The target is plasmid stabilization protein, a bacterial protein, and the binder is a nanobody of 125 residues. Residues are numbered sequentially along each chain as shown.

Target sequence: MNYAFHPEALQEYLDGVSWYAHISPRVAEAFILDAEGAIERILTHPRAWPVLEDDVRRCLLKRFPFAIYYCIEDAAITLYAVMHTSRRPGYWRSRTE

Starting nanobody, the first reference: QVQLQESGGGLVQAGGSLRLSCAASGGISDLISMGWFRQAPGKEREFVAASFLNYDFTYYADSVRGRFTISRDNAKNTVYLEMNSLKPEDTAVYYCAAMSNLPSGFRSARSYDFWGQGTQVTVSS

A model of the two together, with the target as the first chain:
Amino acid sequence: MNYAFHPEALQEYLDGVSWYAHISPRVAEAFILDAEGAIERILTHPRAWPVLEDDVRRCLLKRFPFAIYYCIEDAAITLYAVMHTSRRPGYWRSRTE
Amino acid sequence: QVQLQESGGGLVQAGGSLRLSCAASGGISDLISMGWFRQAPGKEREFVAASFLNYDFTYYADSVRGRFTISRDNAKNTVYLEMNSLKPEDTAVYYCAAMSNLPSGFRSARSYDFWGQGTQVTVSS
């Protein structure tokens, strides 16, 4: 099963990587591995997480306080947000048109 | 169409240094990352290092961390790989690669859309 980032979700992901890189390169690498693990879990079991609203689902990272919001569309996965868990949910709603 | 041209490979004694260059041309405005992979005889292509073009972030394989440094010159659309303390196991064809999207992971060769032709690095014992 294929996936793609919504452009704003990719920006959020890269911003997160950059933020952790300023702490240390090793922390940023750990963040990348955690996010890639979450994406792999989504691709392997795309319907394992409950629908929160409309068709949007959420997968939490294991080590870092981030969540990946995604939808299943036309047999592909679209990642609509890579969100720090302290942020207010729903800001990404306009991305799911 | 993005085109990548590597240079700087060669033969060096163990403990020596080399600097590789990769110049990018063509439709480069959408590139997210440029980096280096290598392939030793009889092995699969493996990740070495990557640089994010719009961020202050570099990323290394554990086997080269502390010995190799990736850097970039945005004005020249060029990335460099400074290789120090070279070992015979660093012998490989080194490939420059670039990505414009993130369909897999940063260390996965499948995420890189564009590839150079490769430059040979040989480290003698």
């Amino acid at each position: 099963m294929n996936y793609a980032f919504h452009p704003e979700a990719l920006q959020e992901y890269l911003d997160g990587v950059s933020w952790y890189a300023h702490i240390s390169p090793r922390v940023a690498e750990a963040f990348i591995l955690d996010a890639e693990g979450a994406i792999e879990r989504i691709l392997t079991h795309p319907r394992a997480w409950p629908v929160l609203e409309d068709d949007v689902r959420r997968c939490l990272l294991k080590r870092f306080p981030f969540a990946i919001y995604y939808c299943i569309e036309d047999a592909a996965i679209t990642l609509y947000a890579v969100m720090h868990t302290s942020r207010r949910p729903g800001y990404w709603r306009s991305r799911t048109e | 169409q993005v085109q990548l041209q590597e240079s700087g490979g060669g033969l060096v004694q163990a403990g020596g240094s080399l600097r590789l260059s990769c110049a990018a041309s063509g439709g480069i405005s959408d590139l997210i990352s440029m980096g280096w992979f290598r392939q030793a005889p009889g092995k699969e292509r493996e990740f070495v290092a990557a640089s994010f073009l719009n961020y202050d972030f570099t990323y290394y394989a554990d086997s080269v961390r502390g010995r190799f440094t990736i850097s970039r010159d945005n004005a020249k659309n060029t990335v460099y790989l400074e290789m120090n303390s070279l070992k015979p196991e660093d012998t490989a064809v080194y490939y420059c690669a670039a990505m414009s999207n993130l369909p897999s992971g940063f260390r996965s060769a499948r995420s890189y859309d564009f590839w150079g032709q490769g430059t040979q690095v040989t480290v003698s014992s």

All the structures, contacts and binding outcomes described here come out of computer models; none has been measured in a laboratory.

The first variant carries two neighboring replacements in CDR3, Pro103Thr and Ser104Ala. The pair is strongly favored by the calculation and becomes the new reference. In the starting design, the backbones of Pro103 and Ser104 both hydrogen-bond to the target's Tyr3, which lies in a strand. Ala104 keeps that bond, while Thr103 merely sits near Tyr3. A lost hydrogen bond does not explain a large gain, and because the two changes arrive together, neither can be given the credit.

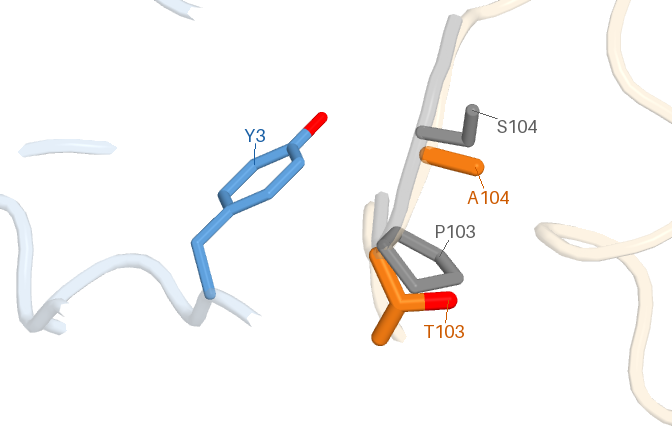
Close-up of Pro103Thr and Ser104Ala beside the target's Tyr3, with the old side chains in gray, the new ones in orange and the target in blue. Here and below, any dashes link polar atoms that lie close in one sampled model; only those that persist from model to model count as bonds in the text.

The next variant makes the replacement Phe106Leu, further along CDR3. Predicted affinity stays about level, and the reference is kept. Phe106 lies against the target's Tyr13, Leu14 and Ile32, and its backbone hydrogen-bonds to Glu36. Leu106 gives up Leu14 but retains the other contacts, including the backbone bond. Leucine is smaller than phenylalanine but still hydrophobic, which probably lets it serve on this greasy patch.

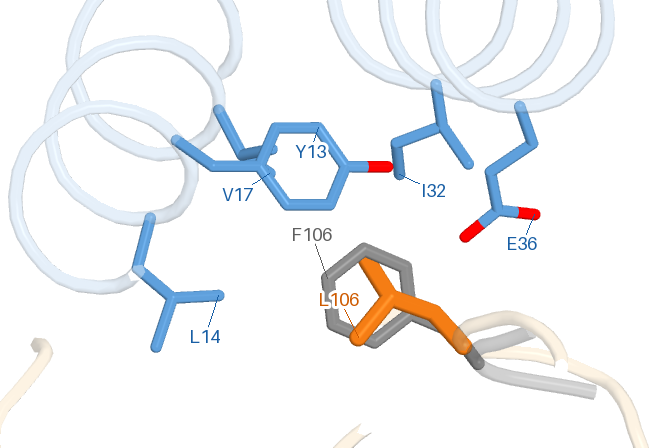
Close-up of Phe106Leu with the target's Tyr13, Leu14, Val17, Ile32 and Glu36.

At position 103, the replacement Thr103Phe puts a large aromatic ring where the reference has a small polar side chain. It is disfavored by the calculation, and Thr103 stays. Both residues have only loose contact with the target's Tyr3, so the listed contacts do not account for the fall.

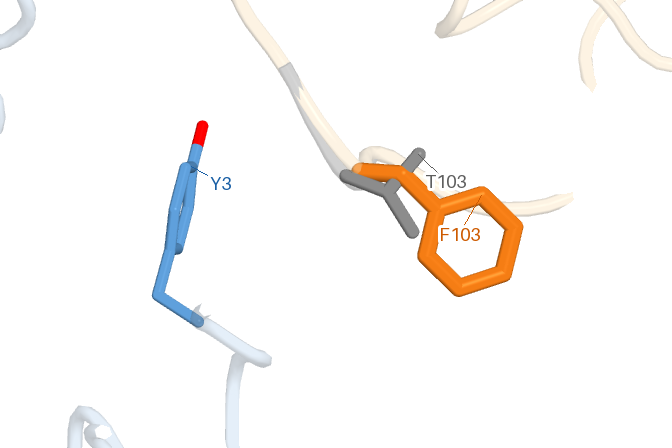
Close-up of Thr103Phe near the target's Tyr3.

Asn101Arg, also in CDR3, exchanges a neutral polar side chain for a long, positively charged one. The calculation sees no real difference, and the reference is unchanged. Neither Asn101 nor Arg101 makes a steady contact with the target, which fits a position that has little say in the predicted binding.

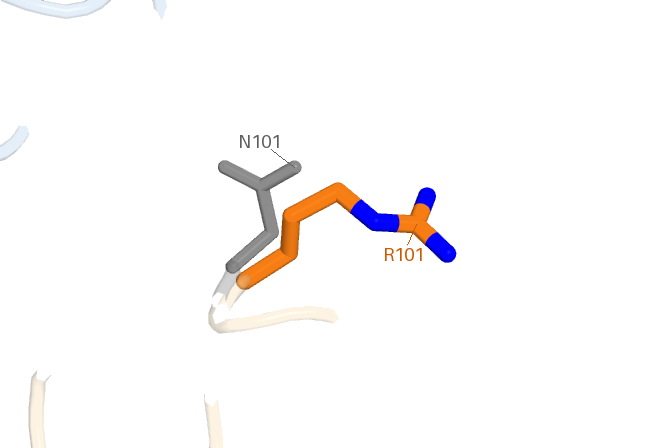
Close-up of Asn101Arg, where no target residue is close enough to be drawn.

In CDR2, the replacement Phe57Ser trades a large aromatic side chain for a small polar one. Predicted affinity falls steeply, and Phe57 is retained. In the reference, Phe57 rests on the target's Val17, Ala21, Ala28 and Ile32, a hydrophobic surface formed by helices. The model cannot place Ser57 reliably, so its contacts cannot be read. The likely reason for the fall is that serine has too little hydrophobic surface to cover this patch.

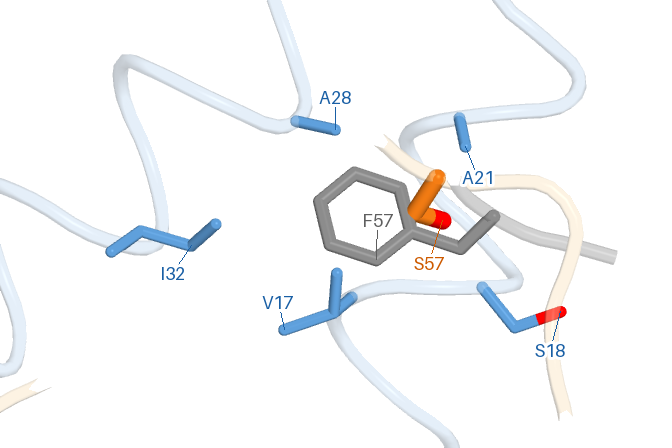
Close-up of Phe57Ser with the target's Val17, Ser18, Ala21, Ala28 and Ile32.

Tyr112Phe, near the end of CDR3, removes a single hydroxyl group and leaves the ring in place. It is favored by the calculation, and Phe112 joins the reference. Neither side chain steadily touches the target. Elsewhere the binder's Phe52 gains contact with the target's Val17, while Tyr59 loses Glu29 and Ile32. These mixed shifts do not explain the improvement.

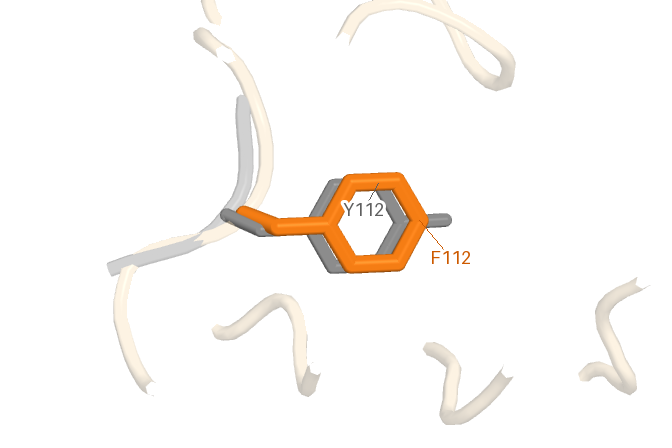
Close-up of Tyr112Phe, where no target residue is close enough to be drawn.

Leu102Ile is a subtle replacement in CDR3, between two hydrophobic side chains of equal size but different branching. Predicted affinity falls, and Leu102 stays. Both residues touch the target's Phe5, Leu10 and Tyr13, so no contact is lost at the position itself. Isoleucine's different shape may simply fill this hydrophobic site less well, though the contact list cannot confirm it.

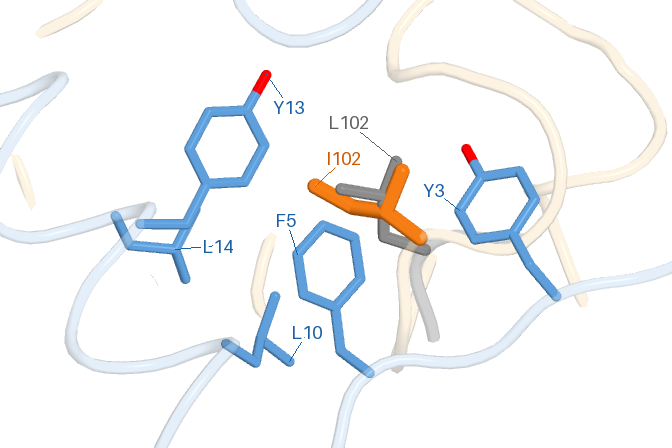
Close-up of Leu102Ile with the target's Tyr3, Phe5, Leu10, Tyr13 and Leu14.

Another variant combines Ile32Met in CDR1 with Phe106Leu in CDR3. The pair is disfavored by the calculation, and neither change is kept. The binder's Ile32 touches the target's Leu14, and Met32 does so too. Leu106 again loses Leu14 while holding Tyr13, Ile32 and the backbone bond to Glu36. Since Phe106Leu alone made little difference in an earlier reference, suspicion falls on Met32 or on the combination, but this variant cannot separate them.

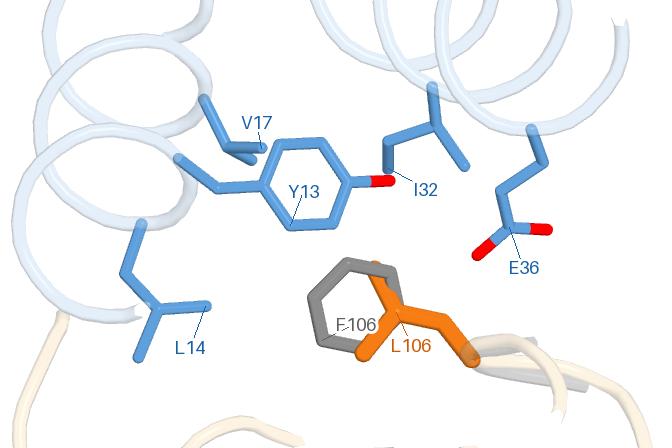
Close-up of Phe106Leu, from the variant that also carries Ile32Met, with the target's Tyr13, Leu14, Val17, Ile32 and Glu36.

Ala104Ile places a bulky, branched side chain in the stretch of CDR3 that runs beside the target's Tyr3. Predicted affinity falls, and Ala104 remains. The backbone bond from residue 104 to Tyr3 disappears, as does the one from Gly105, while Thr103 gains one. The added bulk probably disturbs how this part of the loop lies along the target.

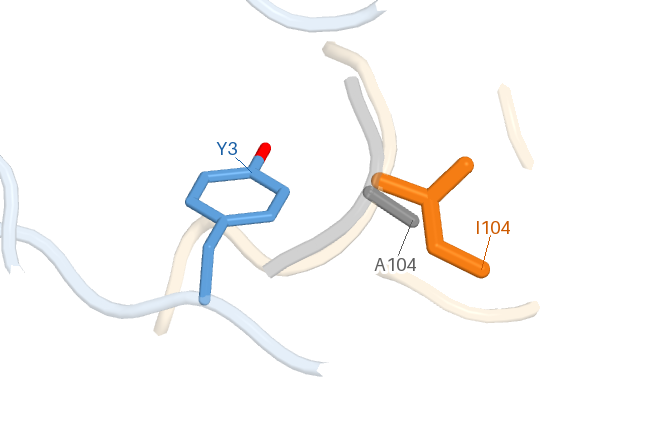
Close-up of Ala104Ile near the target's Tyr3.

Two replacements come together in the next variant: Tyr59Glu in CDR2 and Thr103Leu in CDR3. The calculation strongly disfavors the pair, and the reference stands. Tyr59 lies loosely beside the target's Glu29, whereas Glu59 is loosely placed near Ile32. Leu103, like Thr103, only skirts Tyr3. Further away, the binder's Ile32 loses Leu14, Phe52 loses Val17 and Arg65 loses its packing against Arg26, while Phe106 gains Val17. A negative charge is a poor choice so near the acidic Glu29, which may contribute, but the effects of the two changes are not separated.

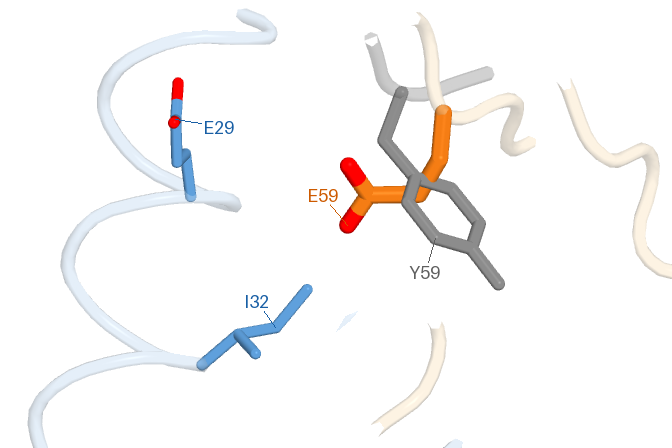
Close-up of Tyr59Glu, from the variant that also carries Thr103Leu, with the target's Glu29 and Ile32.

Arg107Tyr, in CDR3, swaps a positive charge for an aromatic ring with a hydroxyl group. It is favored by the calculation, and Tyr107 enters the reference. Arg107 is loosely near the target's Glu29; Tyr107 is loosely near Glu29, Ile32, Leu33 and Glu36, and the binder's Tyr59 regains contact with Glu29. A tyrosine, part hydrophobic and part polar, plausibly suits such mixed surroundings better than a charge alone.

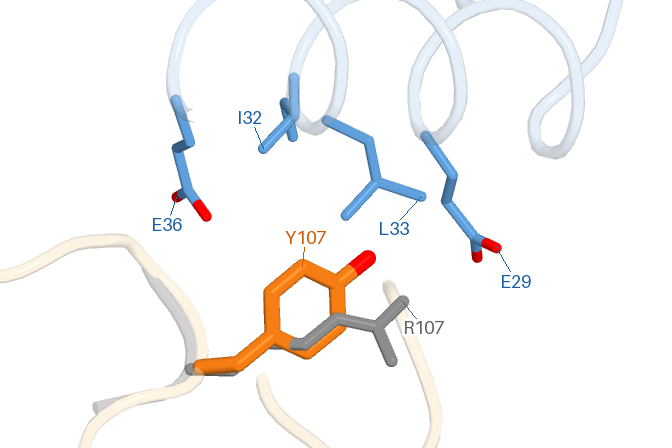
Close-up of Arg107Tyr with the target's Glu29, Ile32, Leu33 and Glu36.

Position 103 changes again with Thr103Arg, which introduces a long, charged side chain. Predicted affinity hardly moves, and Thr103 is retained. Both residues stay on the fringe of the target's Tyr3, in keeping with the flat outcome. Size alone therefore does not explain why phenylalanine fared worse here.

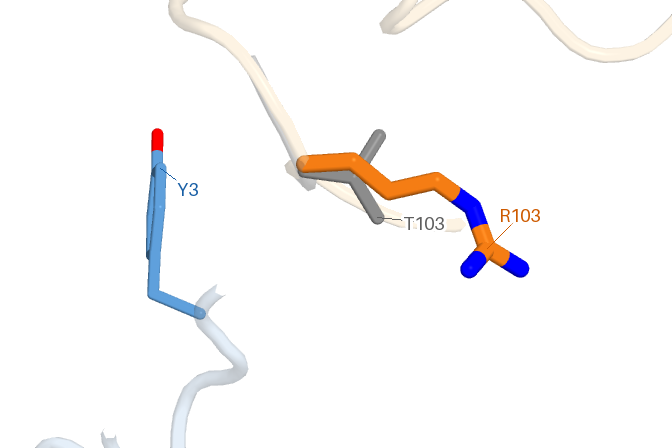
Close-up of Thr103Arg near the target's Tyr3.

The next variant joins Phe57Trp in CDR2 to Ala104Thr in CDR3. Predicted affinity drops sharply, and both changes are set aside. Phe57 now touches the target's Val17, Ala21, Pro25, Ala28, Glu29 and Ile32, but Trp57 reaches only Val17, Ala21 and Ile32. Thr104 remains loosely near Tyr3, as Ala104 was, and the binder's Tyr59 loses Glu29. Tryptophan may be too large to settle where phenylalanine does, although the pairing leaves the blame unproven.

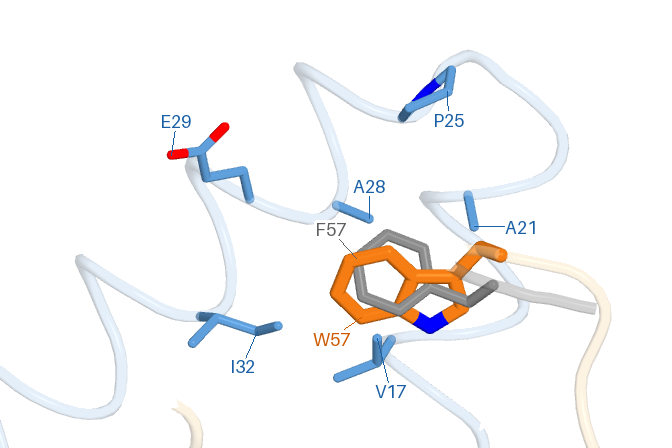
Close-up of Phe57Trp, from the variant that also carries Ala104Thr, with the target's Val17, Ala21, Pro25, Ala28, Glu29 and Ile32.

Phe52Pro, in CDR2, replaces an aromatic side chain with a compact, rigid one. It is strongly disfavored by the calculation, and Phe52 stays. Phe52 lies against the target's Leu14 and Val17, while Pro52 has no steady contact. The binder's Ile32 also loses Leu14, and Phe57 loses Pro25 and Glu29; new contacts from Tyr55 to Asp15 and from Phe106 to Val17 do not make up for this in the prediction. The loss of a large hydrophobic surface is the likely reason.

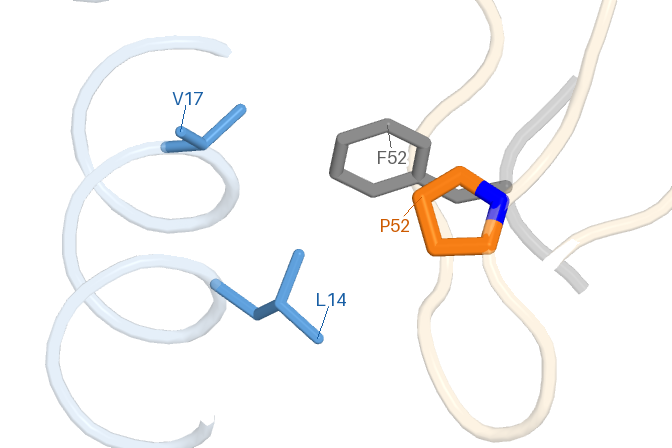
Close-up of Phe52Pro with the target's Leu14 and Val17.

Tyr59Pro brings the same kind of exchange to another CDR2 position. Predicted affinity again falls by a large margin, and the reference keeps Tyr59. Tyr59 touches the target's Glu29; Pro59 touches nothing steadily. The damage spreads, as Phe52 loses both Leu14 and Val17 and the binder's Ile32 loses Leu14, with only a Phe106 contact to Val17 gained. Proline's rigidity may disturb the loop beyond its own position.

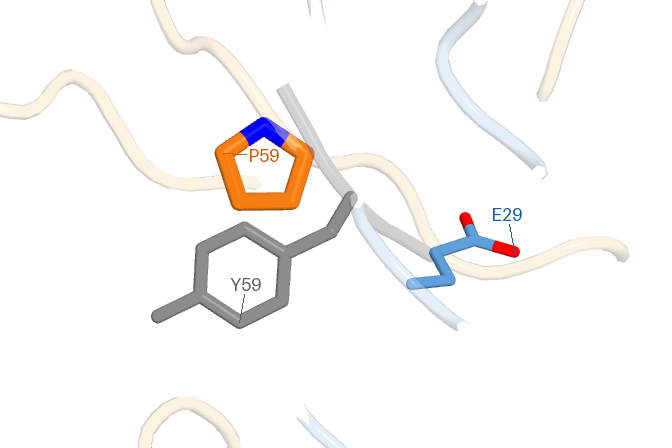
Close-up of Tyr59Pro with the target's Glu29.

Phe106Leu returns in a variant that also carries Arg110Leu, both in CDR3. The calculation rates the pair about equal to the reference, which is not replaced. Leu106 behaves as before, giving up only Leu14, and residue 110 has no steady target contact with either side chain. Some neighbors shift: Tyr55 gains Asp15 and Tyr107 gains Ile32, while Phe57 loses Pro25 and Glu29, and Tyr59 loses Glu29. In the prediction, these changes roughly cancel.

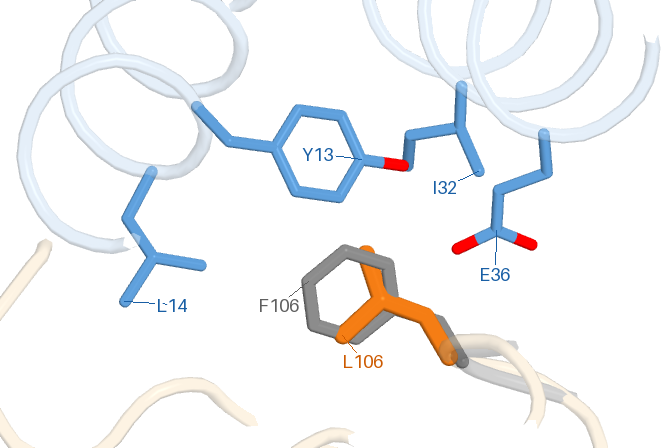
Close-up of Phe106Leu, from the variant that also carries Arg110Leu, with the target's Tyr13, Leu14, Ile32 and Glu36.

In CDR2, Asp56Met and Phe57Ile are made together. The pair is strongly disfavored by the calculation and is not carried forward. Asp56 sits loosely near the target's Ala21, and Met56 has no steady contact. Ile57 touches Val17, Ser18 and Ala21 but misses Pro25, Ala28, Glu29 and Ile32, and Phe52 loses Val17. Isoleucine is hydrophobic but smaller than phenylalanine and lacks its ring, so it probably covers too little of the patch; the share due to Met56 is unknown.

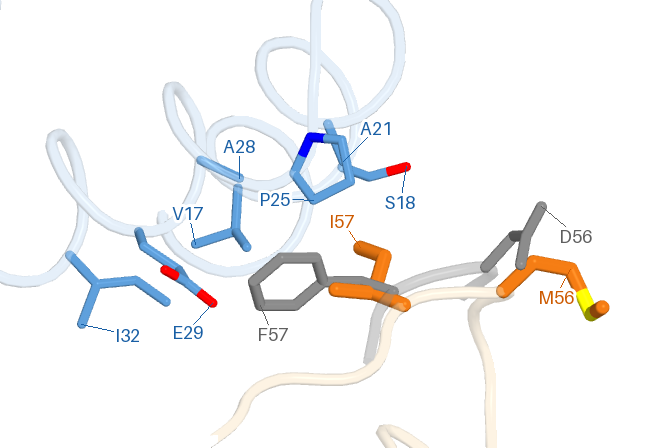
Close-up of Asp56Met and Phe57Ile with the target's Val17, Ser18, Ala21, Pro25, Ala28, Glu29 and Ile32.

Ala104Ser restores the starting design's side chain at this CDR3 position. Predicted affinity is essentially unchanged, and Ala104 stays. Both small residues lie loosely near the target's Tyr3, and the extra hydroxyl group brings no new contact.

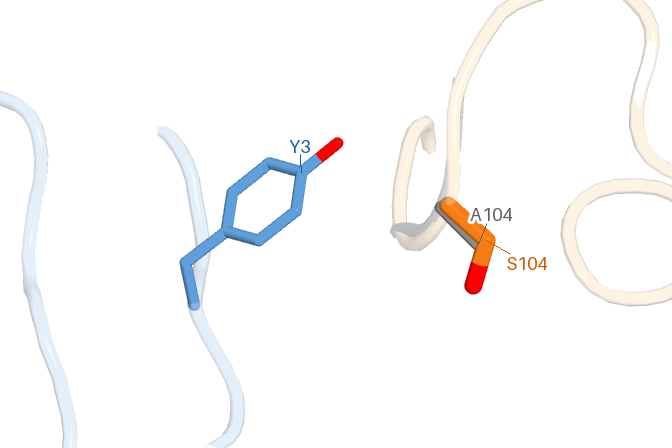
Close-up of Ala104Ser near the target's Tyr3.

Gly105Tyr gives CDR3 a large aromatic side chain where the reference has none. The calculation strongly disfavors it, and Gly105 is kept. The glycine's backbone bond to the target's Tyr3 is lost. Tyr105 instead touches Tyr3, Glu36, Ile39 and Glu40, with a hydrogen bond to Glu40, yet Leu102 loses Phe5, Leu10 and Tyr13. The bulky ring probably pushes the loop out of place, costing more than its own contacts return.

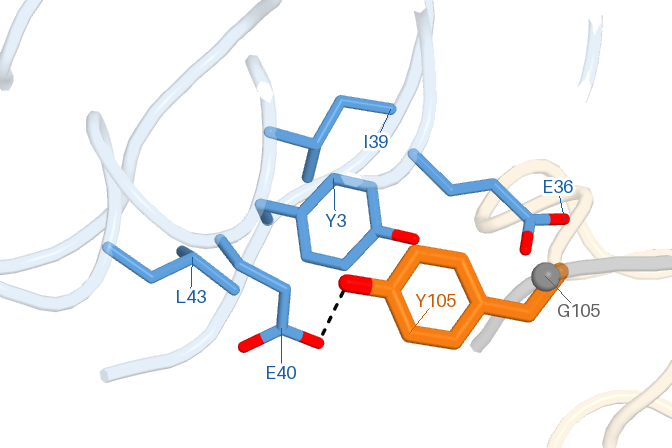
Close-up of Gly105Tyr with the target's Tyr3, Glu36, Ile39, Glu40 and Leu43.

The best design overall is therefore the reference that carries Pro103Thr, Ser104Ala, Tyr112Phe and Arg107Tyr. Its predicted affinity is far above that of the starting nanobody.

Final nanobody: QVQLQESGGGLVQAGGSLRLSCAASGGISDLISMGWFRQAPGKEREFVAASFLNYDFTYYADSVRGRFTISRDNAKNTVYLEMNSLKPEDTAVYYCAAMSNLTAGFYSARSFDFWGQGTQVTVSS

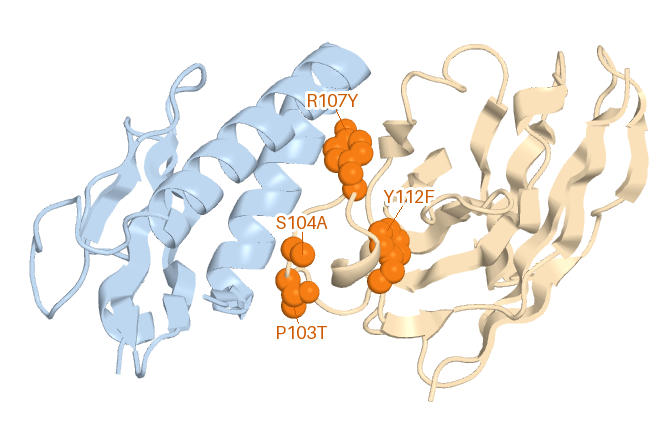
The whole final complex, with the target in pale blue, the binder in pale orange and the side chains that differ from the start shown as orange spheres.

What this target wants, as far as the predictions show, is a hydrophobic, largely aromatic surface laid across its helices. Phe57 is central: serine fares far worse, and so do the variants containing tryptophan or isoleucine, though those two came with other changes. Phe52 and Tyr59 also matter, and proline is to be avoided at both; glutamate at 59 looks unpromising, with the doubt that Thr103Leu came with it. Position 106 needs a hydrophobic side chain, and leucine serves about as well as phenylalanine.

Beside the target's strand residues, the predictions favor leucine over isoleucine at 102, a small residue such as alanine or serine at 104, and glycine at 105. Position 103 accepts threonine or arginine but not phenylalanine. At 107, tyrosine is preferred to arginine. Phenylalanine at 112 helps without touching the target, a reminder that contacts alone do not tell the whole story. Tyr55, which hydrogen-bonds to the target's Gln11 and Asp15, and Arg65, which forms a salt bridge with Glu29, were never varied, so their importance is inferred from contacts only.